The target was a nuclear transport factor 2 family protein from Mycobacteriales, possibly a single domain of a larger protein. The site examined was largely helix and loop, and presented charged side chains alongside aromatic and aliphatic ones. The binder was a 63-residue minibinder. All structures and binding effects reported here come from prediction rather than measurement.

Target sequence: MTANKPADSGDARRIGLAFFAALRERRFNDAFSLLDDDGTHWGGSFPYREHPLAGFKAKLRMVEQGIHDTPMDFTVVNCIGEGDQVVLELRNEGKLVDGRPYEMVYCFILRVGDGRIISMREYADTAYSRDIRPELYSKQSPVYRGLNEQGLTASTFDDLD

Starting binder sequence: MIETIFKLIRGMTIEEAKKLYEELKKEYPEVLLLKDKTNKGKPMVHLIAIDEEGNQLIITVYL

Each variant was made from the best design then available, termed the parent, and compared with it. Mutations always refer to the binder. The first parent was the starting design, which could not be placed reliably on the target.

Relative to this parent, Tyr62Phe was predicted to favor complex formation, and it was carried forward. The variant adopted a defined pose, with Phe62, in the fourth strand, resting against target Asp37. The mutation removed only a hydroxyl, and without a starting pose for comparison the reason for the gain remained unclear.

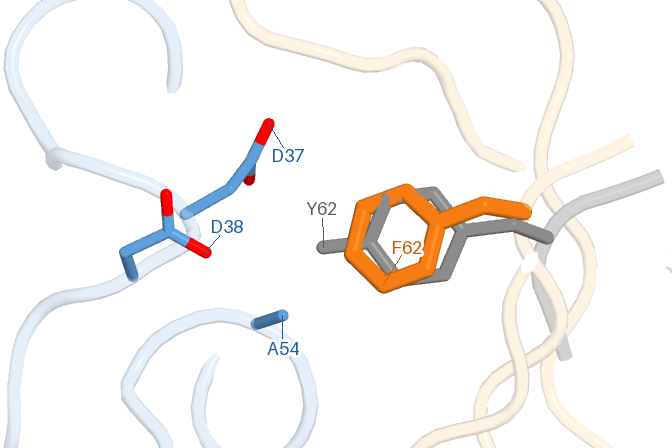
Tyr62Phe beside target Asp37, Asp38 and Ala54, with the old side chain gray, the new one orange and target residues blue. Each close-up shows one of several predicted models, with close polar atoms joined by dashes; a bond that most other predictions lack is treated as absent in the text.

The Leu33Arg/Leu47Lys variant ranked far below the parent for predicted binding and had no dependable pose. Both leucines, in the second and third strands, had lain against target Phe157. Leu33 had also contacted target Ala154 and Thr156, with a main-chain hydrogen bond to the former. Burying charges in this largely nonpolar patch was probably costly, although neither mutation was examined alone.

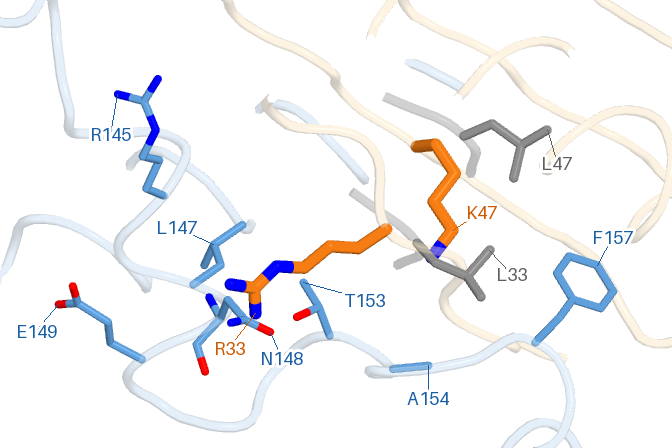
Leu33Arg and Leu47Lys overlaid on the parent's pose, near target Thr153, Ala154 and Phe157.

For Lys37Arg/Met44Ile, the computed result was a loss of binding. Residue 37, in the second strand, kept its backbone hydrogen bond to target Lys57. Residue 44, in the third, still grazed that lysine but no longer reached target Asp37 or Ala54. Binder Asp36 gained a salt bridge to target Lys57, so the contacts gave no clear account of the loss.

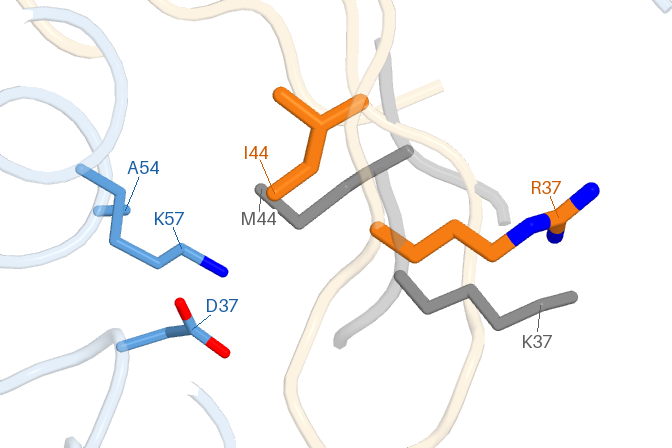
Lys37Arg and Met44Ile with target Asp37, Ala54 and Lys57.

When Leu63Phe was introduced, the modelled complex was tighter, and this variant became the parent. The C-terminal leucine had made no lasting contact with the target, whereas phenylalanine lay against target Leu160. The larger, flat side chain presumably bridged a gap and buried more nonpolar surface.

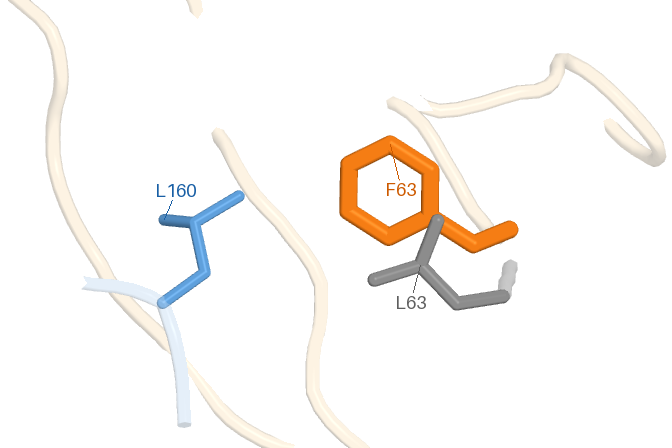
Leu63Phe next to target Leu160.

In comparison to the parent, the binder carrying Lys37Leu and Thr38Asn showed a gain in predicted affinity, and both mutations were retained. Residue 37 preserved its backbone hydrogen bond to target Lys57, residue 38 still only brushed target Asp37 and Lys57, and binder Glu30 lost contact with target Lys139. Removing a positive charge near target Lys57 may have helped, but the two mutations were not separated.

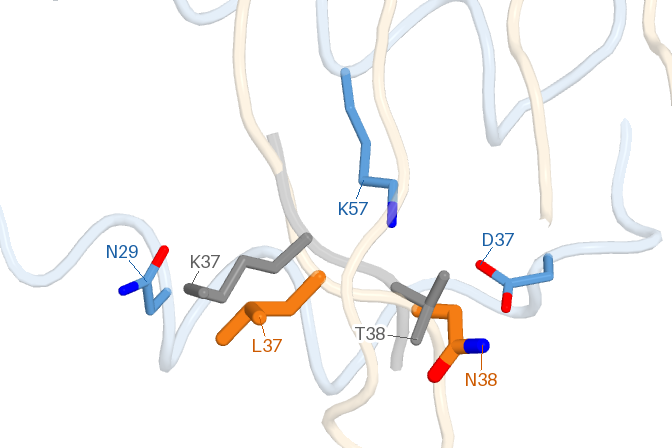
Lys37Leu and Thr38Asn with target Asn29, Asp37 and Lys57.

Asn39Ser appeared to leave predicted complex formation essentially unaffected, and the parent was kept. In this loop, asparagine had hydrogen-bonded to the backbone of target Leu35 and Asp37. Serine gave up those bonds but formed its own with target Asp37, and kept the main-chain bonds to target Asp37 and Arg116. One small polar residue apparently substituted for another, while gains and losses elsewhere seemed to cancel.

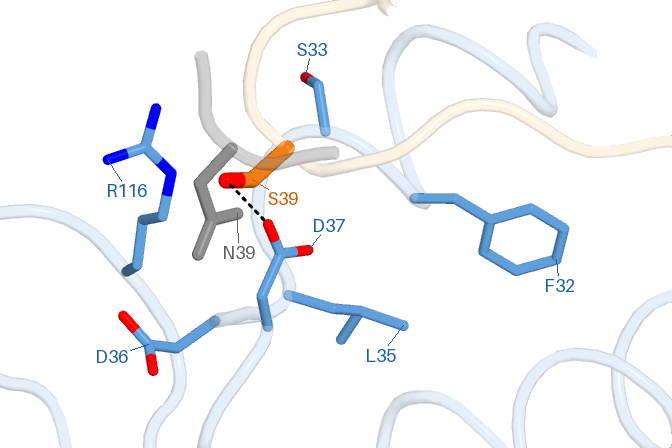
Asn39Ser among target Leu35, Asp37 and Arg116.

Benchmarked against the parent, Glu27Lys ranked about equally for predicted binding and was not adopted. Neither side chain at this helical position engaged the target persistently, which probably explains why a charge reversal was tolerated.

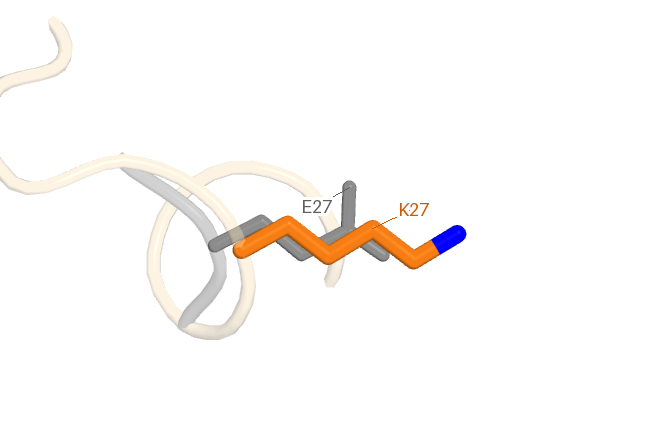
Glu27Lys, with no target residue close enough to be drawn.

For Arg10Glu, the calculation gave weaker binding than for the parent. Arg10, in the first strand, had formed a salt bridge with target Asp38, and glutamate placed a negative charge beside that same carboxylate. Exchanging attraction for repulsion was the likely cause.

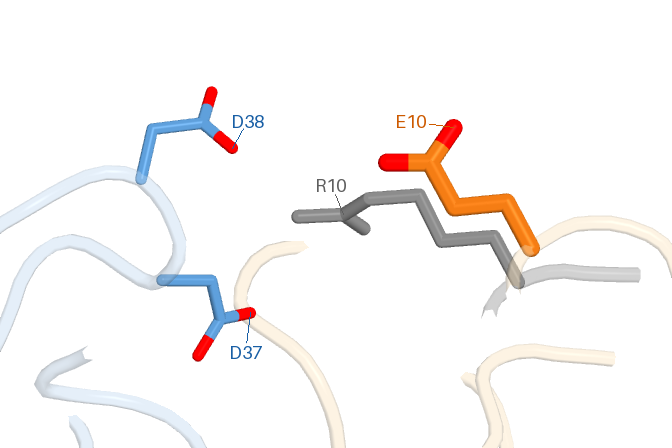
Arg10Glu near target Asp37 and Asp38.

With Leu37Ile, the complex was predicted to be weaker. The backbone hydrogen bond to target Lys57 persisted, and binder Glu30 and Asp36 gained contacts with target Lys139 and Phe32, respectively. These changes did not explain the loss, but the difference between two isomers suggested that shape mattered here as well as hydrophobicity.

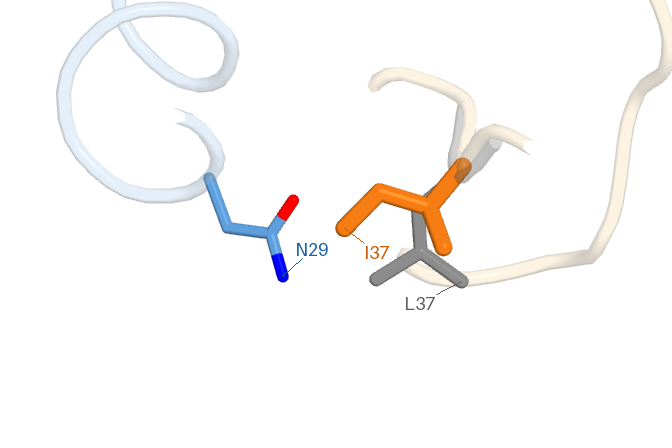
Leu37Ile beside target Asn29.

The binder carrying Glu52Met showed little change in computed affinity, and the parent stood. The loop glutamate had only skimmed target Lys139, and methionine found no stable partner. An added contact between binder Phe63 and target Phe157 brought no evident benefit.

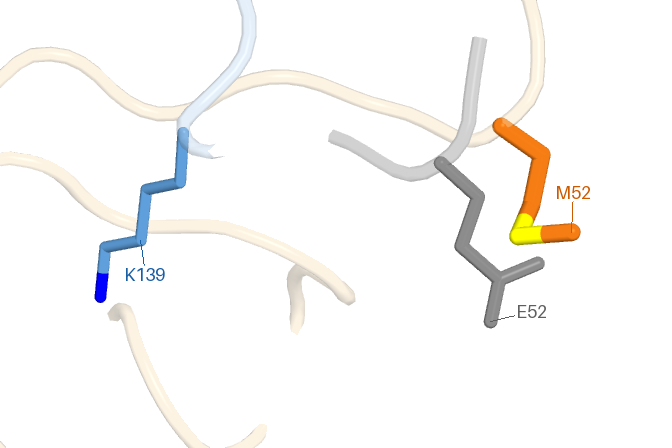
Glu52Met near target Lys139.

Relative to the parent, Glu52Phe seemed to make no real difference to modelled complex formation and was set aside. The ring also failed to engage the target, although binder Gln56 gained contact with target Tyr137. Position 52 thus appeared peripheral, with nothing for a hydrophobic side chain to bury.

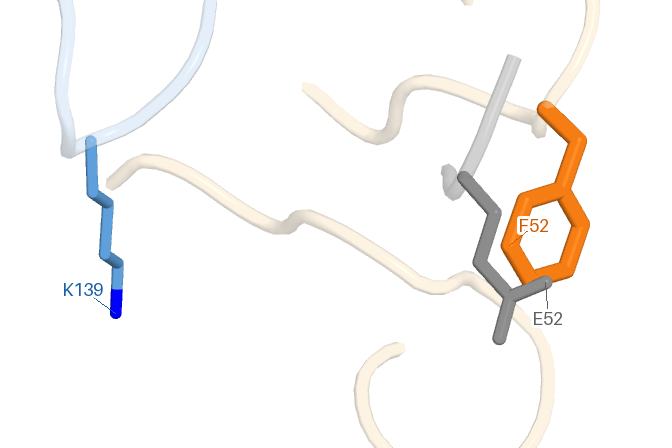
Glu52Phe near target Lys139.

The Asn38Gln variant ranked lower than the parent for predicted binding. Both amides, at the end of the second strand, made only glancing contact with target Asp37 and Lys57. The longer side chain may have fitted less well, but the contacts did not show why.

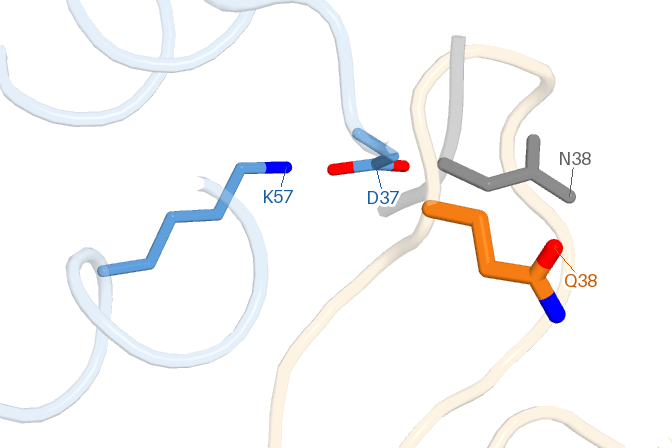
Asn38Gln with target Asp37 and Lys57.

For Glu30Asp, the computed result was near parity, and the parent was unchanged. This second-strand residue exchanged a marginal contact with target Tyr144 for a salt bridge to target Lys139. Elsewhere, binder Leu32 and Leu33 gained contacts, while binder Leu34, Gln56 and Phe62 lost theirs with target Ala58, Lys59 and Ala54, respectively. These losses may have offset the new ion pair.

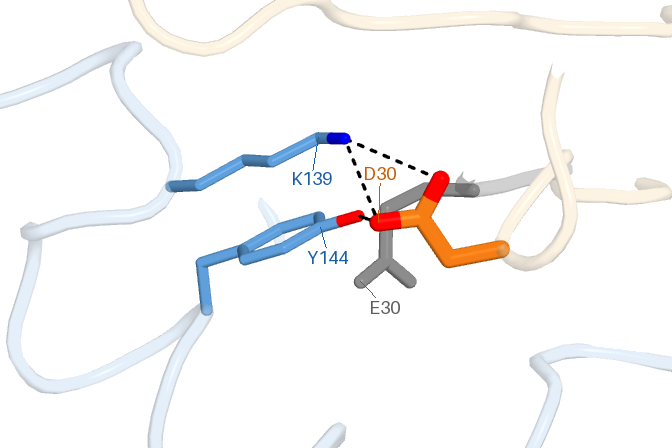
Glu30Asp with target Lys139 and Tyr144.

When Phe63Met was introduced, the modelled complex weakened. Methionine scarcely reached target Leu160, against which the ring had rested. Together with the earlier result for leucine, this suggested that the position needed the breadth of an aromatic side chain.

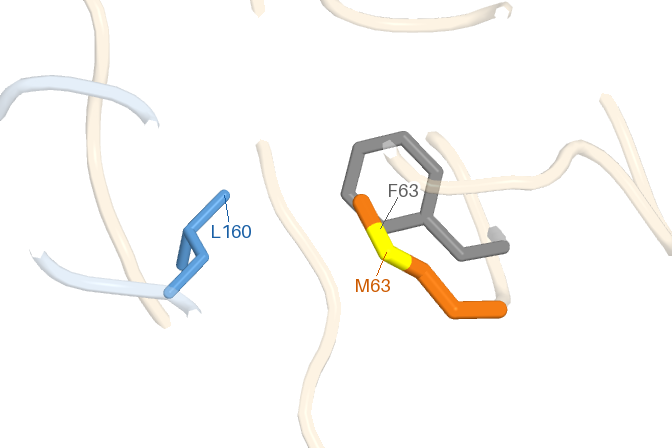
Phe63Met next to target Leu160.

In comparison to the parent, the binder carrying Asn38Thr, Asn39Ser and Phe62Tyr gained predicted affinity, and it became the new parent. Thr38 remained a marginal contact, and Ser39 hydrogen-bonded to target Asp37 while still touching target Arg116. Tyr62 lost contact with target Ala54 but added a hydrogen bond to the backbone of target Asp37, an interaction unavailable to the phenylalanine side chain. Binder Asp36 also gained a salt bridge to target Lys57, while binder Ile58 left target Ala58. No single mutation could be credited. Asn39Ser alone had been neutral, and tyrosine had fared worse than phenylalanine in the starting design, so the benefit probably depended on context.

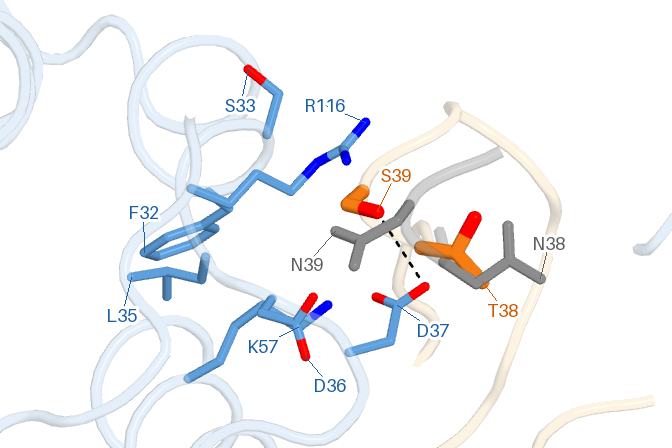
Asn39Ser and Asn38Thr among target Leu35, Asp37, Lys57 and Arg116.

The combination of Leu37Arg, Lys40Pro and Glu53Ser was predicted to disfavor complex formation strongly, leaving no credible pose. Leu37 had made the backbone hydrogen bond to target Lys57, whereas loop residues Lys40 and Glu53 had made little or no contact. Arginine may have been repelled by nearby basic target residues, or proline may have distorted the loop next to binder Ser39.

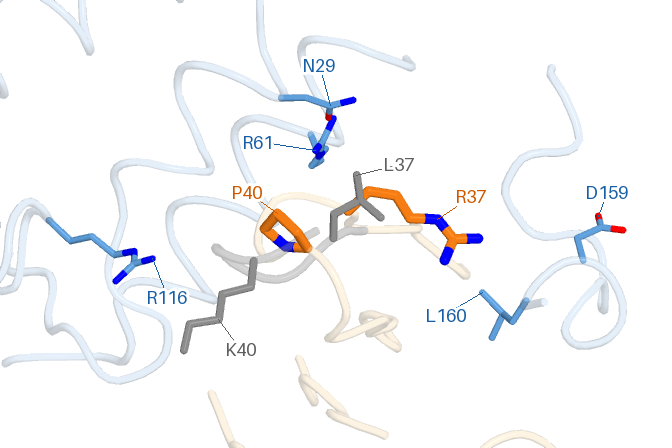
Leu37Arg and Lys40Pro overlaid on the parent's pose, near target Asn29, Arg61, Arg116, Asp159 and Leu160.

Benchmarked against the parent, Phe6Tyr ranked about level for predicted binding and was not kept. Either ring in the first strand lay over target His51, Pro52 and Gly55. The ring apparently supplied the interaction, and the hydroxyl added no new contact.

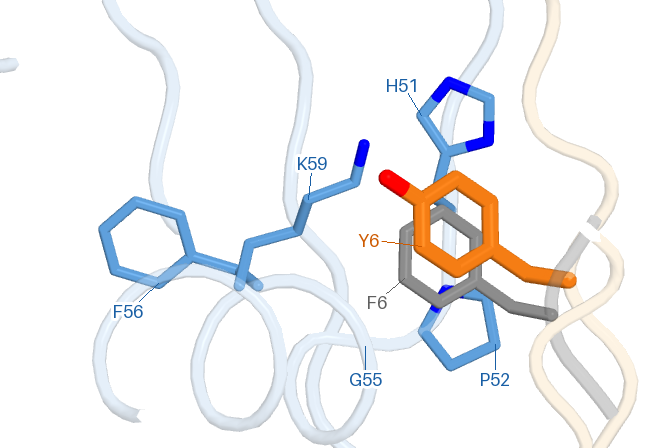
Phe6Tyr against target His51, Pro52 and Gly55.

For His46Lys, the computed result was a large loss of binding, with no reliable placement on the target. His46, in the third strand, had sat against target Ala58. A long, cationic side chain was probably ill suited to this small nonpolar spot, which is flanked by target Lys57 and Lys59.

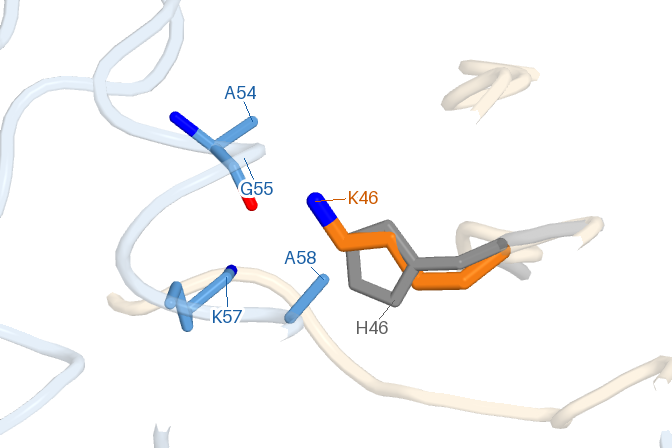
His46Lys overlaid on the parent's pose, near target Ala54, Gly55, Lys57 and Ala58.

When Leu47Val and Gln56His were introduced, the modelled complex was much the same, and neither was adopted. Valine lost the faint contact of Leu47 with target Phe157. Histidine, in the fourth strand, gave up the hydrogen bond of Gln56 to target Lys59 and only grazed target Tyr144. New contacts from binder Lys35 to target Thr153 and Ala154 may have compensated.

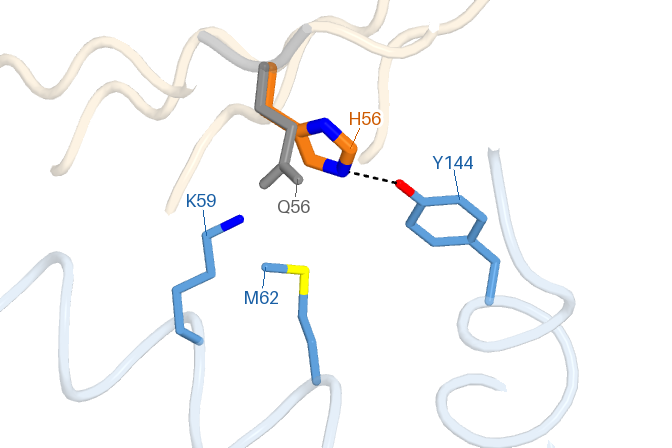
Gln56His with target Lys59, Met62 and Tyr144.

The best design overall was therefore the Asn38Thr/Asn39Ser/Phe62Tyr variant. It ranked far above the starting design for predicted binding, with a confidently modelled interface. Because positions 38 and 62 had reverted, its net mutations were Lys37Leu, Asn39Ser and Leu63Phe.

Final binder sequence: MIETIFKLIRGMTIEEAKKLYEELKKEYPEVLLLKDLTSKGKPMVHLIAIDEEGNQLIITVYF

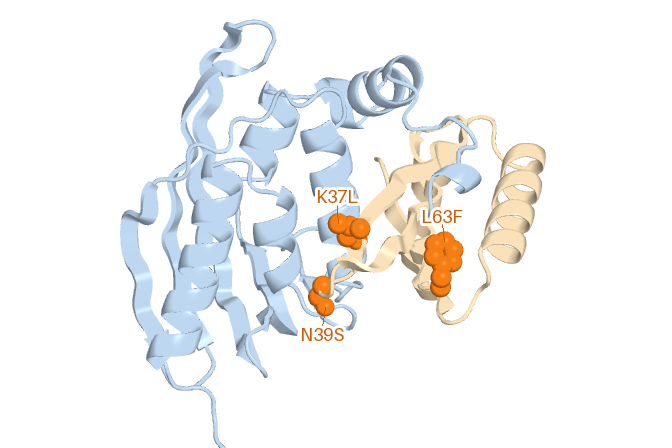
The final complex, with the target pale blue, the binder pale orange and side chains that differ from the start as orange spheres.

Overall, the predictions favored nonpolar coverage of the target's C-terminal segment. Binder Leu33, together with Ile14, Ala17, Lys18 and Tyr21 of the helix, surrounded target Phe157, and phenylalanine outperformed leucine and methionine at position 63 against target Leu160. They also favored keeping His46 against target Ala58, while either ring tested at position 6 served over target Pro52.

The preferred polar contacts were complementary, with binder Arg10 facing target Asp38. Binder Asp36 likewise paired with target Lys57 and Arg61, and binder Lys35 with target Asp159, although neither was varied. Around target Asp37, the best combination was Leu37, a short side chain at 38, a small hydrogen-bonding residue at 39 and an aromatic ring at 62, whose hydroxyl appeared useful only in context. The predictions argued against glutamate at 10, lysine at 46, isoleucine at 37 and glutamine at 38. Charges at 33 and 47, and arginine at 37, were also disfavored, though only examined alongside other mutations. The changes made at positions 27, 30 and 52 offered little predicted gain.